The binder covered a patch of strands and loops on a bacterial peptide methionine sulfoxide reductase, with one edge reaching the target's N-terminus. It was an antibody Fv. All structures and binding effects described here were predicted by computation, and none was measured.

Target sequence: MASGPKPQYLLRLDELTDGYSVVLYGNKKWGATKTTFTGGRSTKFYAEALDGSDFISLNLYRTRNGPKLKPCEMPAEKVIDFLKNYICFDQP

Starting design: VH: EVQLVESGGGLVQPGRSLRLSCTTSGFTFSDYSMSWFRQAPGKGLEWVGFIRSKAEGSTAEYAAFVKGRFTISRDDSRSIAYLQMTSLKPEDTAVYYCSRIHPDDEGDDYWGQGTLVTVSS VL: DILMTQTPLSLSVTPGQPASISCKSSQSVTDFDGKILLYWYLQKPGQSPQLLIYEASNRASGVPERFSGSGSGTDFTLKIRRVEAEDVGVYYCMQIGGSSDTFGQGTKVEIK

This is the structural model for those sequences.
């Protein structure tokens, strides 16, 4: 293979607008907040199911050699699955 | 042996375009991010931009002064990085360097010899 | 942009004596992980720059032990314990922690 695909979770994180939005995941509505720092080199992402049952928290650093995903006290697969599988409400 | 060789510099009139090449050998080019820097005669070093590896989508970032005038690209099949410069100004007169970014971001570990771009009437 | 200020801009040193170069940033260059995104390069006369120190304090491969880096927050220092003739050149600090990468003005080190 000449190259591998970009991780889908990064593309999906980039598709969210900065600030608060509501998405669907696991048949529930989630409030999601994305904050970008240092010209886009650092991103904080937090999402919470609106029924209070679960949450997602991570930092992402876009280094010169690519992203570093830093989940906050949870497995990487949990946050990656959320990012890959959330569904936007078609608001904007 | 890791080698980087810049080429394509020369004398060019203001407003014109020039493409610089960074020809590499001795390593798997597609695995590495690459930087461009410049140094005006008698002055200090200035970052121009960098381009990420193929696996990271070959995305590029640029210094503020570039303002869309320069584009960094790569040809992984030929192991070459490019700096396309347009709308050149006398202030762009400098020696241009390419460098390789260490995989753990431990700096720019190999640099080319540089190529001089002179922008003058 | 993060402004990097080096002092002094020029140094004349007797061989075998120490040298110290200061680099101050206008804001922190530390990422969320606590990694200090501060680098030192040496450009010897007529040569391309070469990496000396990464992450403020780690020597790059092949760099002699007489070179050391230190600092945190916004204040960083490069020291040469005993300057040798081959150490002449211009020393630059660089940060990659802001929106763009920036260098200090450079410190020229000469032997007297």
């Amino acid at each position: 293979m000449a190259s591998g695909p970009k991780p889908q979770y990064l593309l999906r994180l980039d598709e969210l607008t900065d600030g608060y939005s509501v998405v669907l995941y696991g048949n529930k509505k989630w409030g999601a907040t994305k904050t970008t720092f240092t010209g886009g080199r650092s991103t904080k992402f937090y999402a919470e199911a609106l029924d209070g049952s679960d949450f997602i928290s991570l930092n992402l650093y876009r280094t010169r050699n690519g992203p570093k995903l830093k989940p906050c006290e949870m497995p990487a697969e949990k946050v990656i699955d959320f990012l890959k599988n959330y569904i936007c409400f078609d608001q904007p | 042996e890791v080698q980087l060789v810049e080429s394509g510099g020369g004398l060019v009139q203001p407003g014109r375009s020039l493409r610089l090449s960074c020809t590499t050998s001795g390593f798997t080019f597609s695995d590495y991010s690459m930087s461009w820097f410049r140094q005006a005669p008698g002055k200090g070093l200035e970052w121009v931009g960098f381009i990420r590896s193929k696996a990271e989508g070959s995305t590029a970032e640029y210094a503020a002064f570039v303002k869309g005038r320069f584009t960094i690209s790569r040809d992984d099949s030929r192991s070459i990085a490019y700096l396309q410069m347009t709308s050149l100004k006398p202030e762009d007169t400098a020696v241009y360097y390419c460098s390789r970014i260490h995989p753990d971001d431990e700096g720019d570990d190999y640099w080319g010899q540089g190529t001089l771009v002179t922008v003058s009437s | 942009d993060i402004l990097m200020t080096q002092t002094p801009l020029s140094l004349s040193v007797t061989p075998g004596q120490p040298a110290s170069i200061s680099c101050k940033s206008s804001q922190s260059v530390t990422d969320f992980d606590g990694k200090i995104l501060l680098y030192w390069y040496l450009q010897k006369p007529g040569q391309s720059p070469q990496l000396l120190i990464y992450e403020a304090s780690n020597r790059a491969s092949g760099v002699p032990e007489r070179f050391s880096g230190s600092g945190s927050g916004t204040d960083f220092t490069l020291k040469i314990r005993r300057v040798e003739a081959e150490d002449v050149g211009v020393y630059y600090c660089m940060q990659i922690g802001g929106s763009s990468d920036t260098f200090g003005q450079g410190t020229k080190v000469e032997i007297k």

Binder residues carry H: or L: for the heavy or light chain, and target residues have no prefix. Numbering is sequential along each chain.

In the starting model, the target's loop residue R64 lay against H:F50, H:R52, H:I101 and L:I96 and formed salt bridges with H:D105 and H:D108. Its neighbour N65 hydrogen-bonded to H:S33 and the CDR-H3 backbone. On the strands, R41 paired with H:E61 and L:D101, while L:F32 rested against F37, S42, N59 and Y61.

## Design 1: H:D108 and L:F32

When H:D108→Y/L:F32→M was applied, predicted binding fell steeply. The variant could not be placed reliably, so its contacts were unknown. The CDR-H3 swap removed a charge partner of R64, and the CDR-L1 swap replaced the ring beside F37 and Y61 with a flexible chain. Either could have been costly, and the starting design remained the parent sequence.

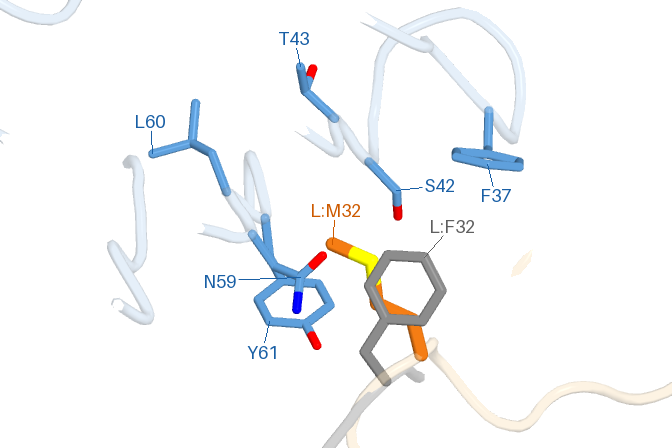
L:F32→M laid onto the earlier pose near F37, S42, N59 and Y61, with the old side chain gray, the new one orange and target residues blue. Only one of the repeated predictions is pictured each time, with dashes for its possible hydrogen bonds; the description keeps to bonds found in a majority of the models.

## Design 2: H:S33 and L:I96

Introduced into the parent sequence, H:S33→T/L:I96→D impaired modelled binding. In CDR-H1, threonine kept the hydrogen bond to the R64 backbone but lost the one to N65. In CDR-L3, aspartate formed a salt bridge with R64 but gave up a backbone bond to R41. L:D101 also reached R64 while H:D105 let go, so the extra acid seemed mostly to reshuffle charge partners. Neither swap was kept.

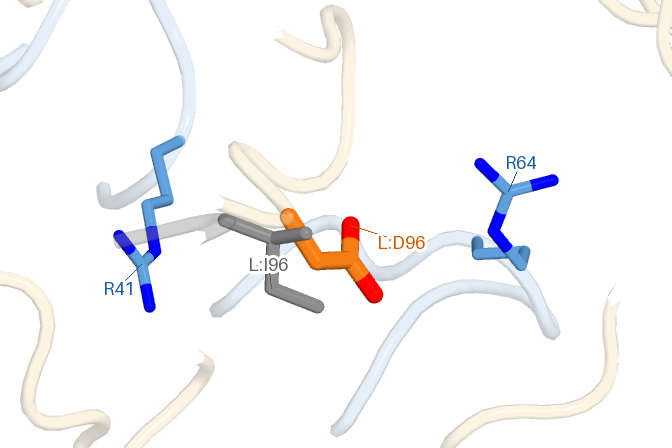
L:I96→D with target residues R41 and R64.

## Design 3: H:G57 and L:G97

The H:G57→W/L:G97→K variant showed better predicted binding and became the parent sequence. The CDR-H2 glycine had made no lasting contact, whereas tryptophan lay along S3, P5, K6 and P7 and hydrogen-bonded to the G4 backbone. The CDR-L3 lysine only grazed T38 and R41. Indole rings stack well against proline, which made tryptophan the likelier contributor, although the swaps were not separated.

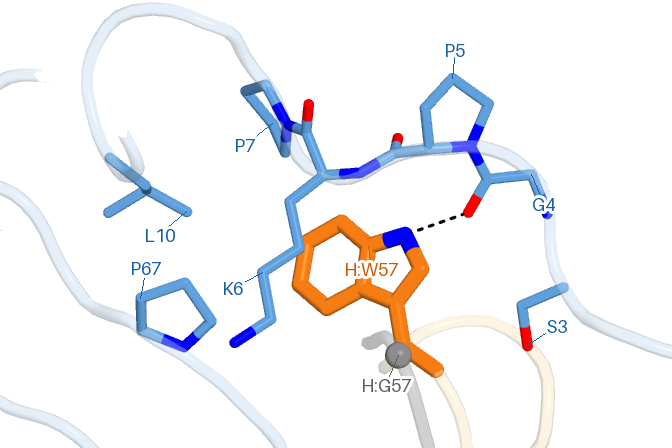
H:G57→W with target residues S3 through P7, L10 and P67.

## Design 4: L:G98 and L:S99

For L:G98→Y/L:S99→I, the computed result was a loss of binding relative to the parent sequence. Both CDR-L3 side chains found something to lean on, tyrosine at Y61 and isoleucine at R41 and T63. However, R41 lost its bond to the L:G98 backbone and its salt bridge with L:D101. The added packing apparently did not repay those polar contacts, and the pair was dropped.

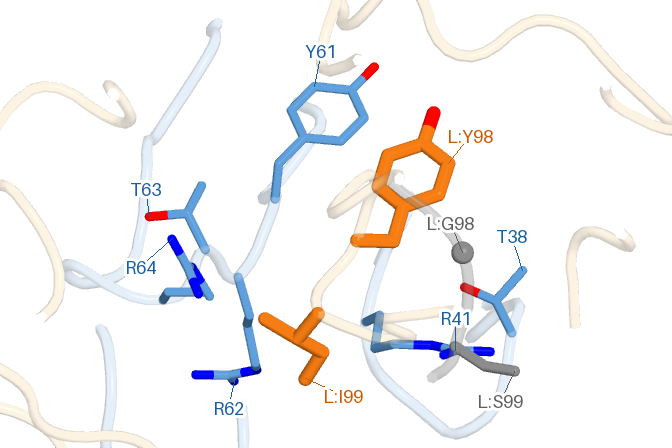
L:G98→Y/L:S99→I near R41, Y61 and T63, with the old binder laid onto the new pose.

## Design 5: H:F50 and L:F32

With H:F50→E/L:F32→L applied, predicted binding went down sharply, and the parent sequence stood. H:F50 in CDR-H2 had lain against R64, and L:F32 against Y61. No dependable pose emerged to show what replaced those contacts. Glutamate can complement arginine's charge and leucine is hydrophobic, but neither offers a flat aromatic face, which may have mattered at either site.

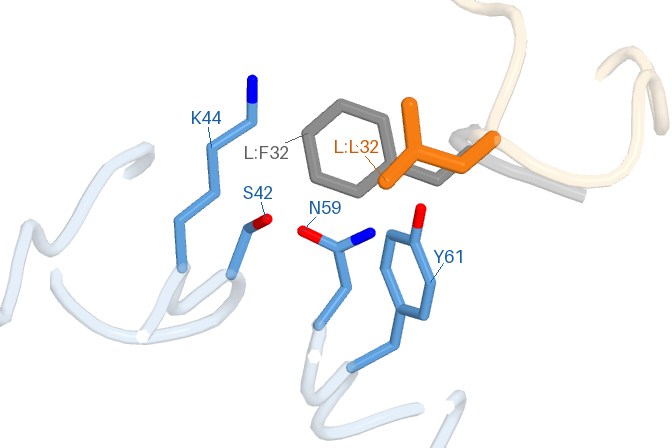
L:F32→L laid onto the earlier pose near S42, K44, N59 and Y61.

## Design 6: H:S33 and H:R52

Swapped into the parent sequence, H:S33→D/H:R52→L severely weakened computed binding and was discarded. Serine had bonded to N65 and the R64 backbone, while the CDR-H2 arginine had bonded to the T63 backbone and flanked R64. The new pose was too uncertain to interpret. Neither replacement side chain normally donates a hydrogen bond, so the hold on this loop plausibly suffered.

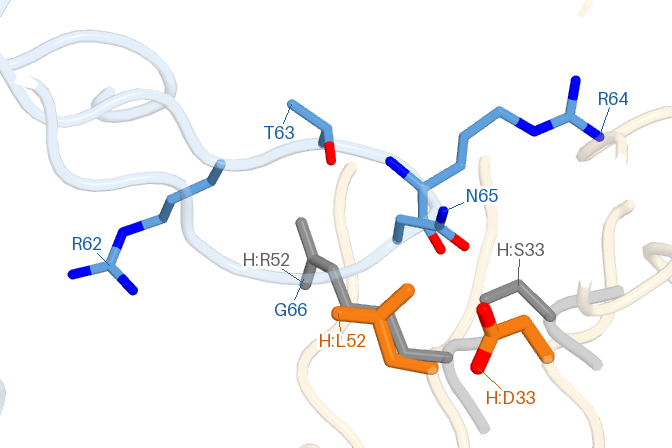
H:S33→D/H:R52→L with target residues R62 through G66.

## Design 7: H:S33 and L:D31

The H:S33→T/L:D31→M variant showed far poorer predicted binding and was not kept. It gave no trustworthy pose. Threonine may again have cost the N65 bond, but L:D31 in CDR-L1 had no stable contact in the parent sequence, so the contacts left the size of the loss unexplained.

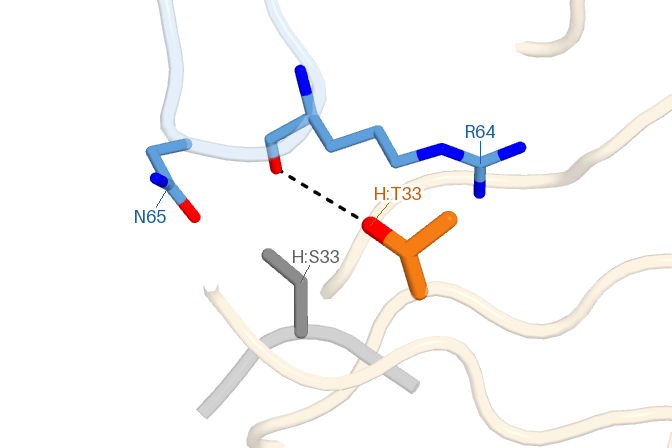
H:S33→T with target residues R64 and N65.

## Design 8: L:D31 and L:S100

Binding computed for L:D31→R/L:S100→P came out ahead of the parent sequence, and both swaps were carried forward. Arginine reached Y61, whose ring suits a long cationic side chain, despite the like charge of K68 nearby. In CDR-L3, serine had only brushed R41, and proline made no persistent contact, though it may have stiffened the loop. H:S35 and H:E106 also gained hydrogen bonds to R64, so part of the benefit may have been indirect.

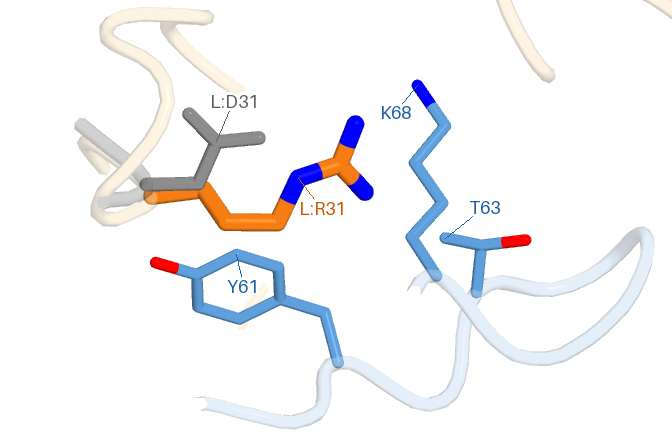
L:D31→R with target residues Y61, T63 and K68.

## Design 9: H:W57 and H:E106

When H:W57→G/H:E106→D was applied, modelled binding went down. Returning to glycine erased the packing against P5 and K6. The shorter CDR-H3 acid lost contact with T63 and a bond to the R64 backbone, while gaining one to N65. The result fitted a useful role for tryptophan without isolating it, and the parent sequence was retained.

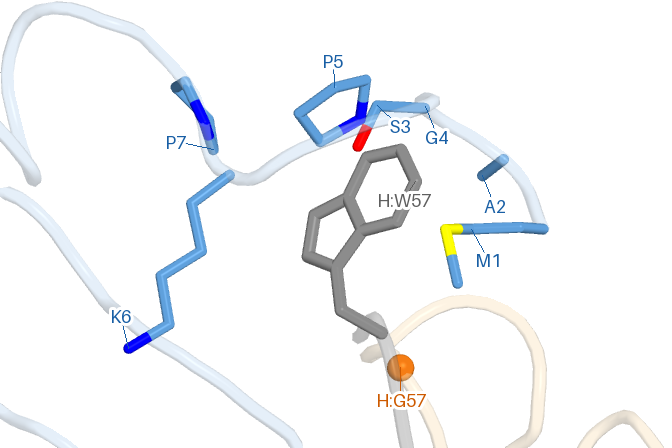
H:W57→G with target residues M1 through P7.

## Design 10: H:E56 and H:D104

Placed in the parent sequence, H:E56→N/H:D104→E boosted predicted binding, and both swaps were adopted. The CDR-H2 glutamate had simply rested on N65 and G66. Asparagine, whose amide can donate as well as accept, stayed against G66 and hydrogen-bonded to the N65 backbone. The CDR-H3 acid only skimmed N65 before and after. Elsewhere, H:K54 gained a backbone bond to S3, H:W57 reached P67, and L:R31 and L:K35 no longer crowded K68, any of which could have helped.

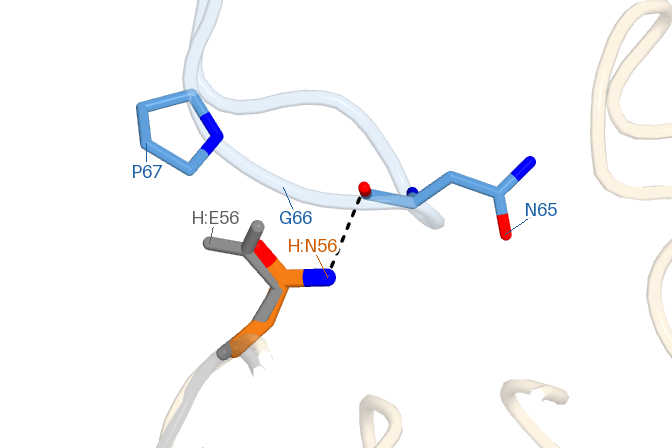
H:E56→N with target residues N65, G66 and P67.

## Design 11: H:S58 and L:D101

For H:S58→Y/L:D101→E, computed binding was roughly at parity with the parent sequence, which stayed in place. Neither serine nor tyrosine engaged the target from this CDR-H2 position. The longer CDR-L3 acid bridged to R64 as well as R41, but the L:G98 backbone bond to R41 disappeared, perhaps cancelling the gain.

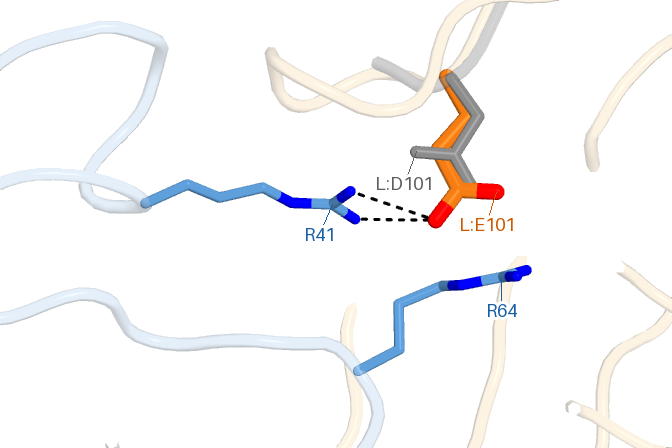
L:D101→E with target residues R41 and R64.

## Design 12: H:S33 and L:D101

With H:S33→T/L:D101→E applied, predicted binding dropped, and the pair was set aside. Glutamate again spanned R41 and R64. Threonine lost the N65 bond, and although H:H102 found R64, the backbone bonds from H:H102 and H:P103 to N65 vanished, as did the H:S35 bond to R64. Since glutamate had been tolerated in design 11, suspicion fell on threonine, whose extra methyl may have disturbed this tight polar network.

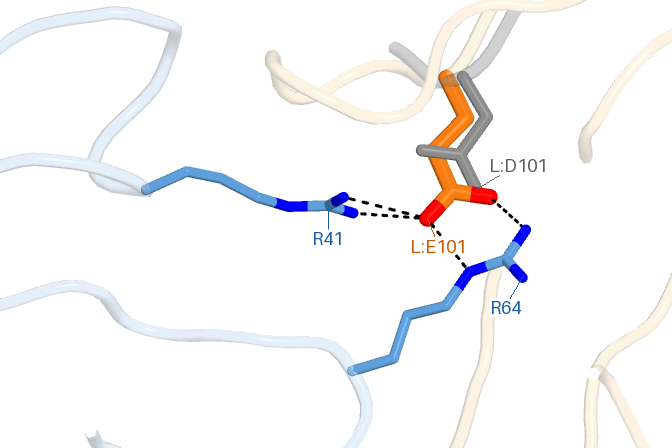
L:D101→E beside the target's R41 and R64.

## Design 13: H:S53 and H:I101

Swapped into the parent sequence, H:S53→N/H:I101→V greatly impaired modelled binding and was not retained. The CDR-H2 position stayed out of contact, and the CDR-H3 valine still touched R64. Farther away, H:W57 left P67, L:F32 left S42, L:K97 lost its backbone bond to T38, and L:R31 and L:K35 approached K68 again. A smaller support under R64 or an altered CDR-H2 might have shifted the binder, but the local contacts did not explain so large a loss.

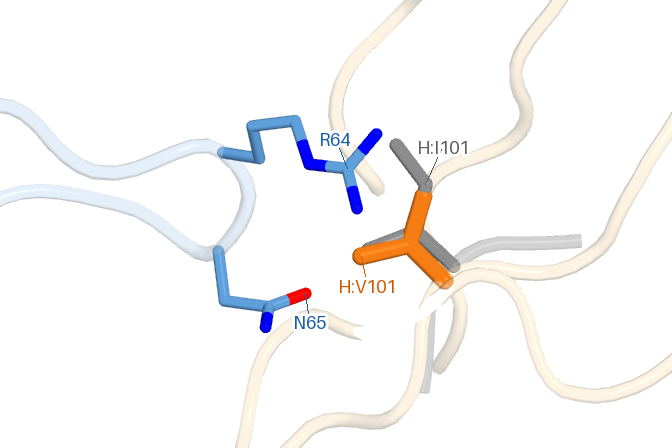
H:I101→V with target residues R64 and N65.

## Design 14: H:S58 and H:D105

The H:S58→Y/H:D105→N variant showed essentially unchanged predicted binding and was not adopted. Neither position held the target before or after, although H:K54 lost its backbone bond to S3. H:D105 in CDR-H3 no longer paired with R64 in this parent sequence, which probably made its charge dispensable.

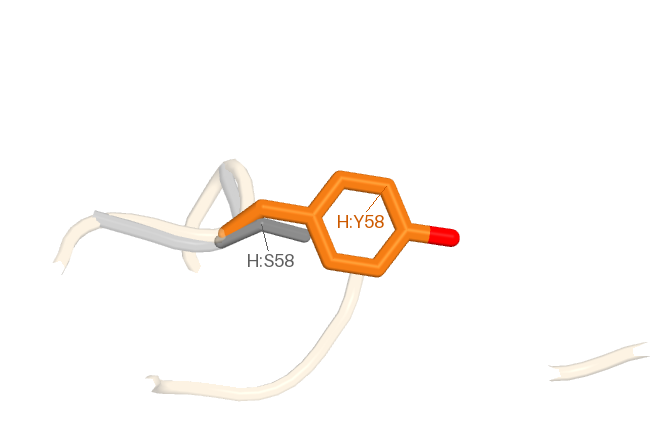
H:S58→Y, with no target residue close enough to be drawn.

## Design 15: H:E106 and L:S99

Binding computed for H:E106→Y/L:S99→Q was about level with the parent sequence, which was kept. Tyrosine abandoned the glutamate's contacts with R64, and the H:S35 bond went too, but H:D105 regained its salt bridge, apparently compensating. Glutamine preserved the backbone pairing with T38 and the contact with R41, and also touched G39.

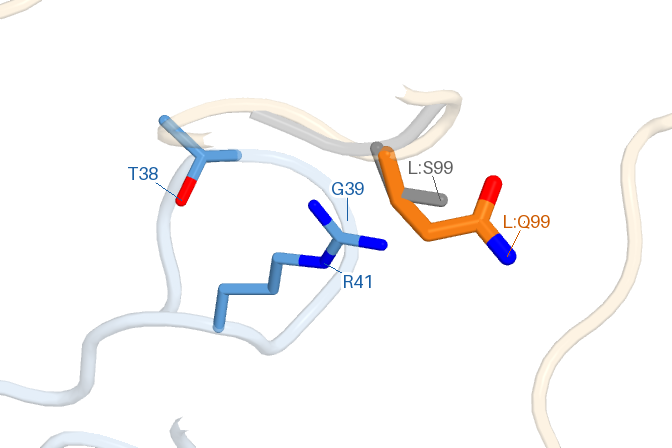
L:S99→Q with target residues T38, G39 and R41.

## The final design and what the target wanted

Design 10 was the best overall, with a confidently modelled interface and far better predicted binding than the start. It carried H:E56→N/H:G57→W/H:D104→E/L:D31→R/L:G97→K/L:S100→P.

Final design: VH: EVQLVESGGGLVQPGRSLRLSCTTSGFTFSDYSMSWFRQAPGKGLEWVGFIRSKANWSTAEYAAFVKGRFTISRDDSRSIAYLQMTSLKPEDTAVYYCSRIHPEDEGDDYWGQGTLVTVSS VL: DILMTQTPLSLSVTPGQPASISCKSSQSVTRFDGKILLYWYLQKPGQSPQLLIYEASNRASGVPERFSGSGSGTDFTLKIRRVEAEDVGVYYCMQIKGSPDTFGQGTKVEIK

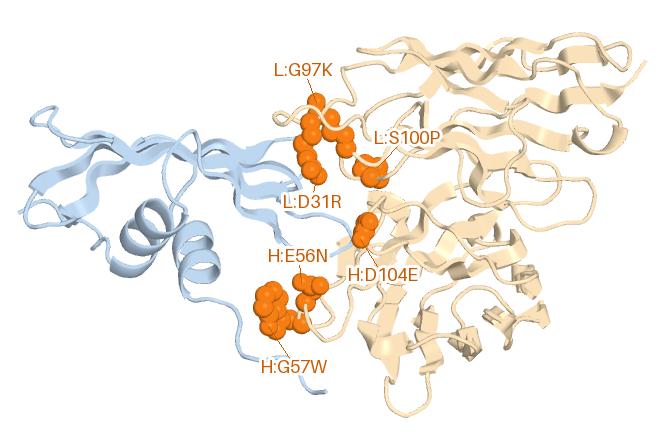
The whole final complex, with the target pale blue, the binder pale orange and side chains that differ from the start as orange spheres.

The predictions favored a snug site for R64, lined by aromatic H:F50, the long donor H:R52 and aliphatic H:I101 and L:I96, with an acid at H:D108. Around N65 they favored small polar groups, namely H:S33, H:N56 and the CDR-H3 backbone. R41 was best served by the acids H:E61 and L:D101 together with CDR-L3 backbone bonds. At the edges, the preferred design placed a broad ring, H:W57, on the N-terminal prolines, and aromatic L:F32 and long L:R31 against Y61.

Because swaps came in pairs, these individual preferences remained inferences. The predictions argued against replacing H:S33, even with threonine, against stripping aromatic or aliphatic packing from R64 and Y61, and against adding CDR-L3 bulk at the expense of the polar contacts to R41.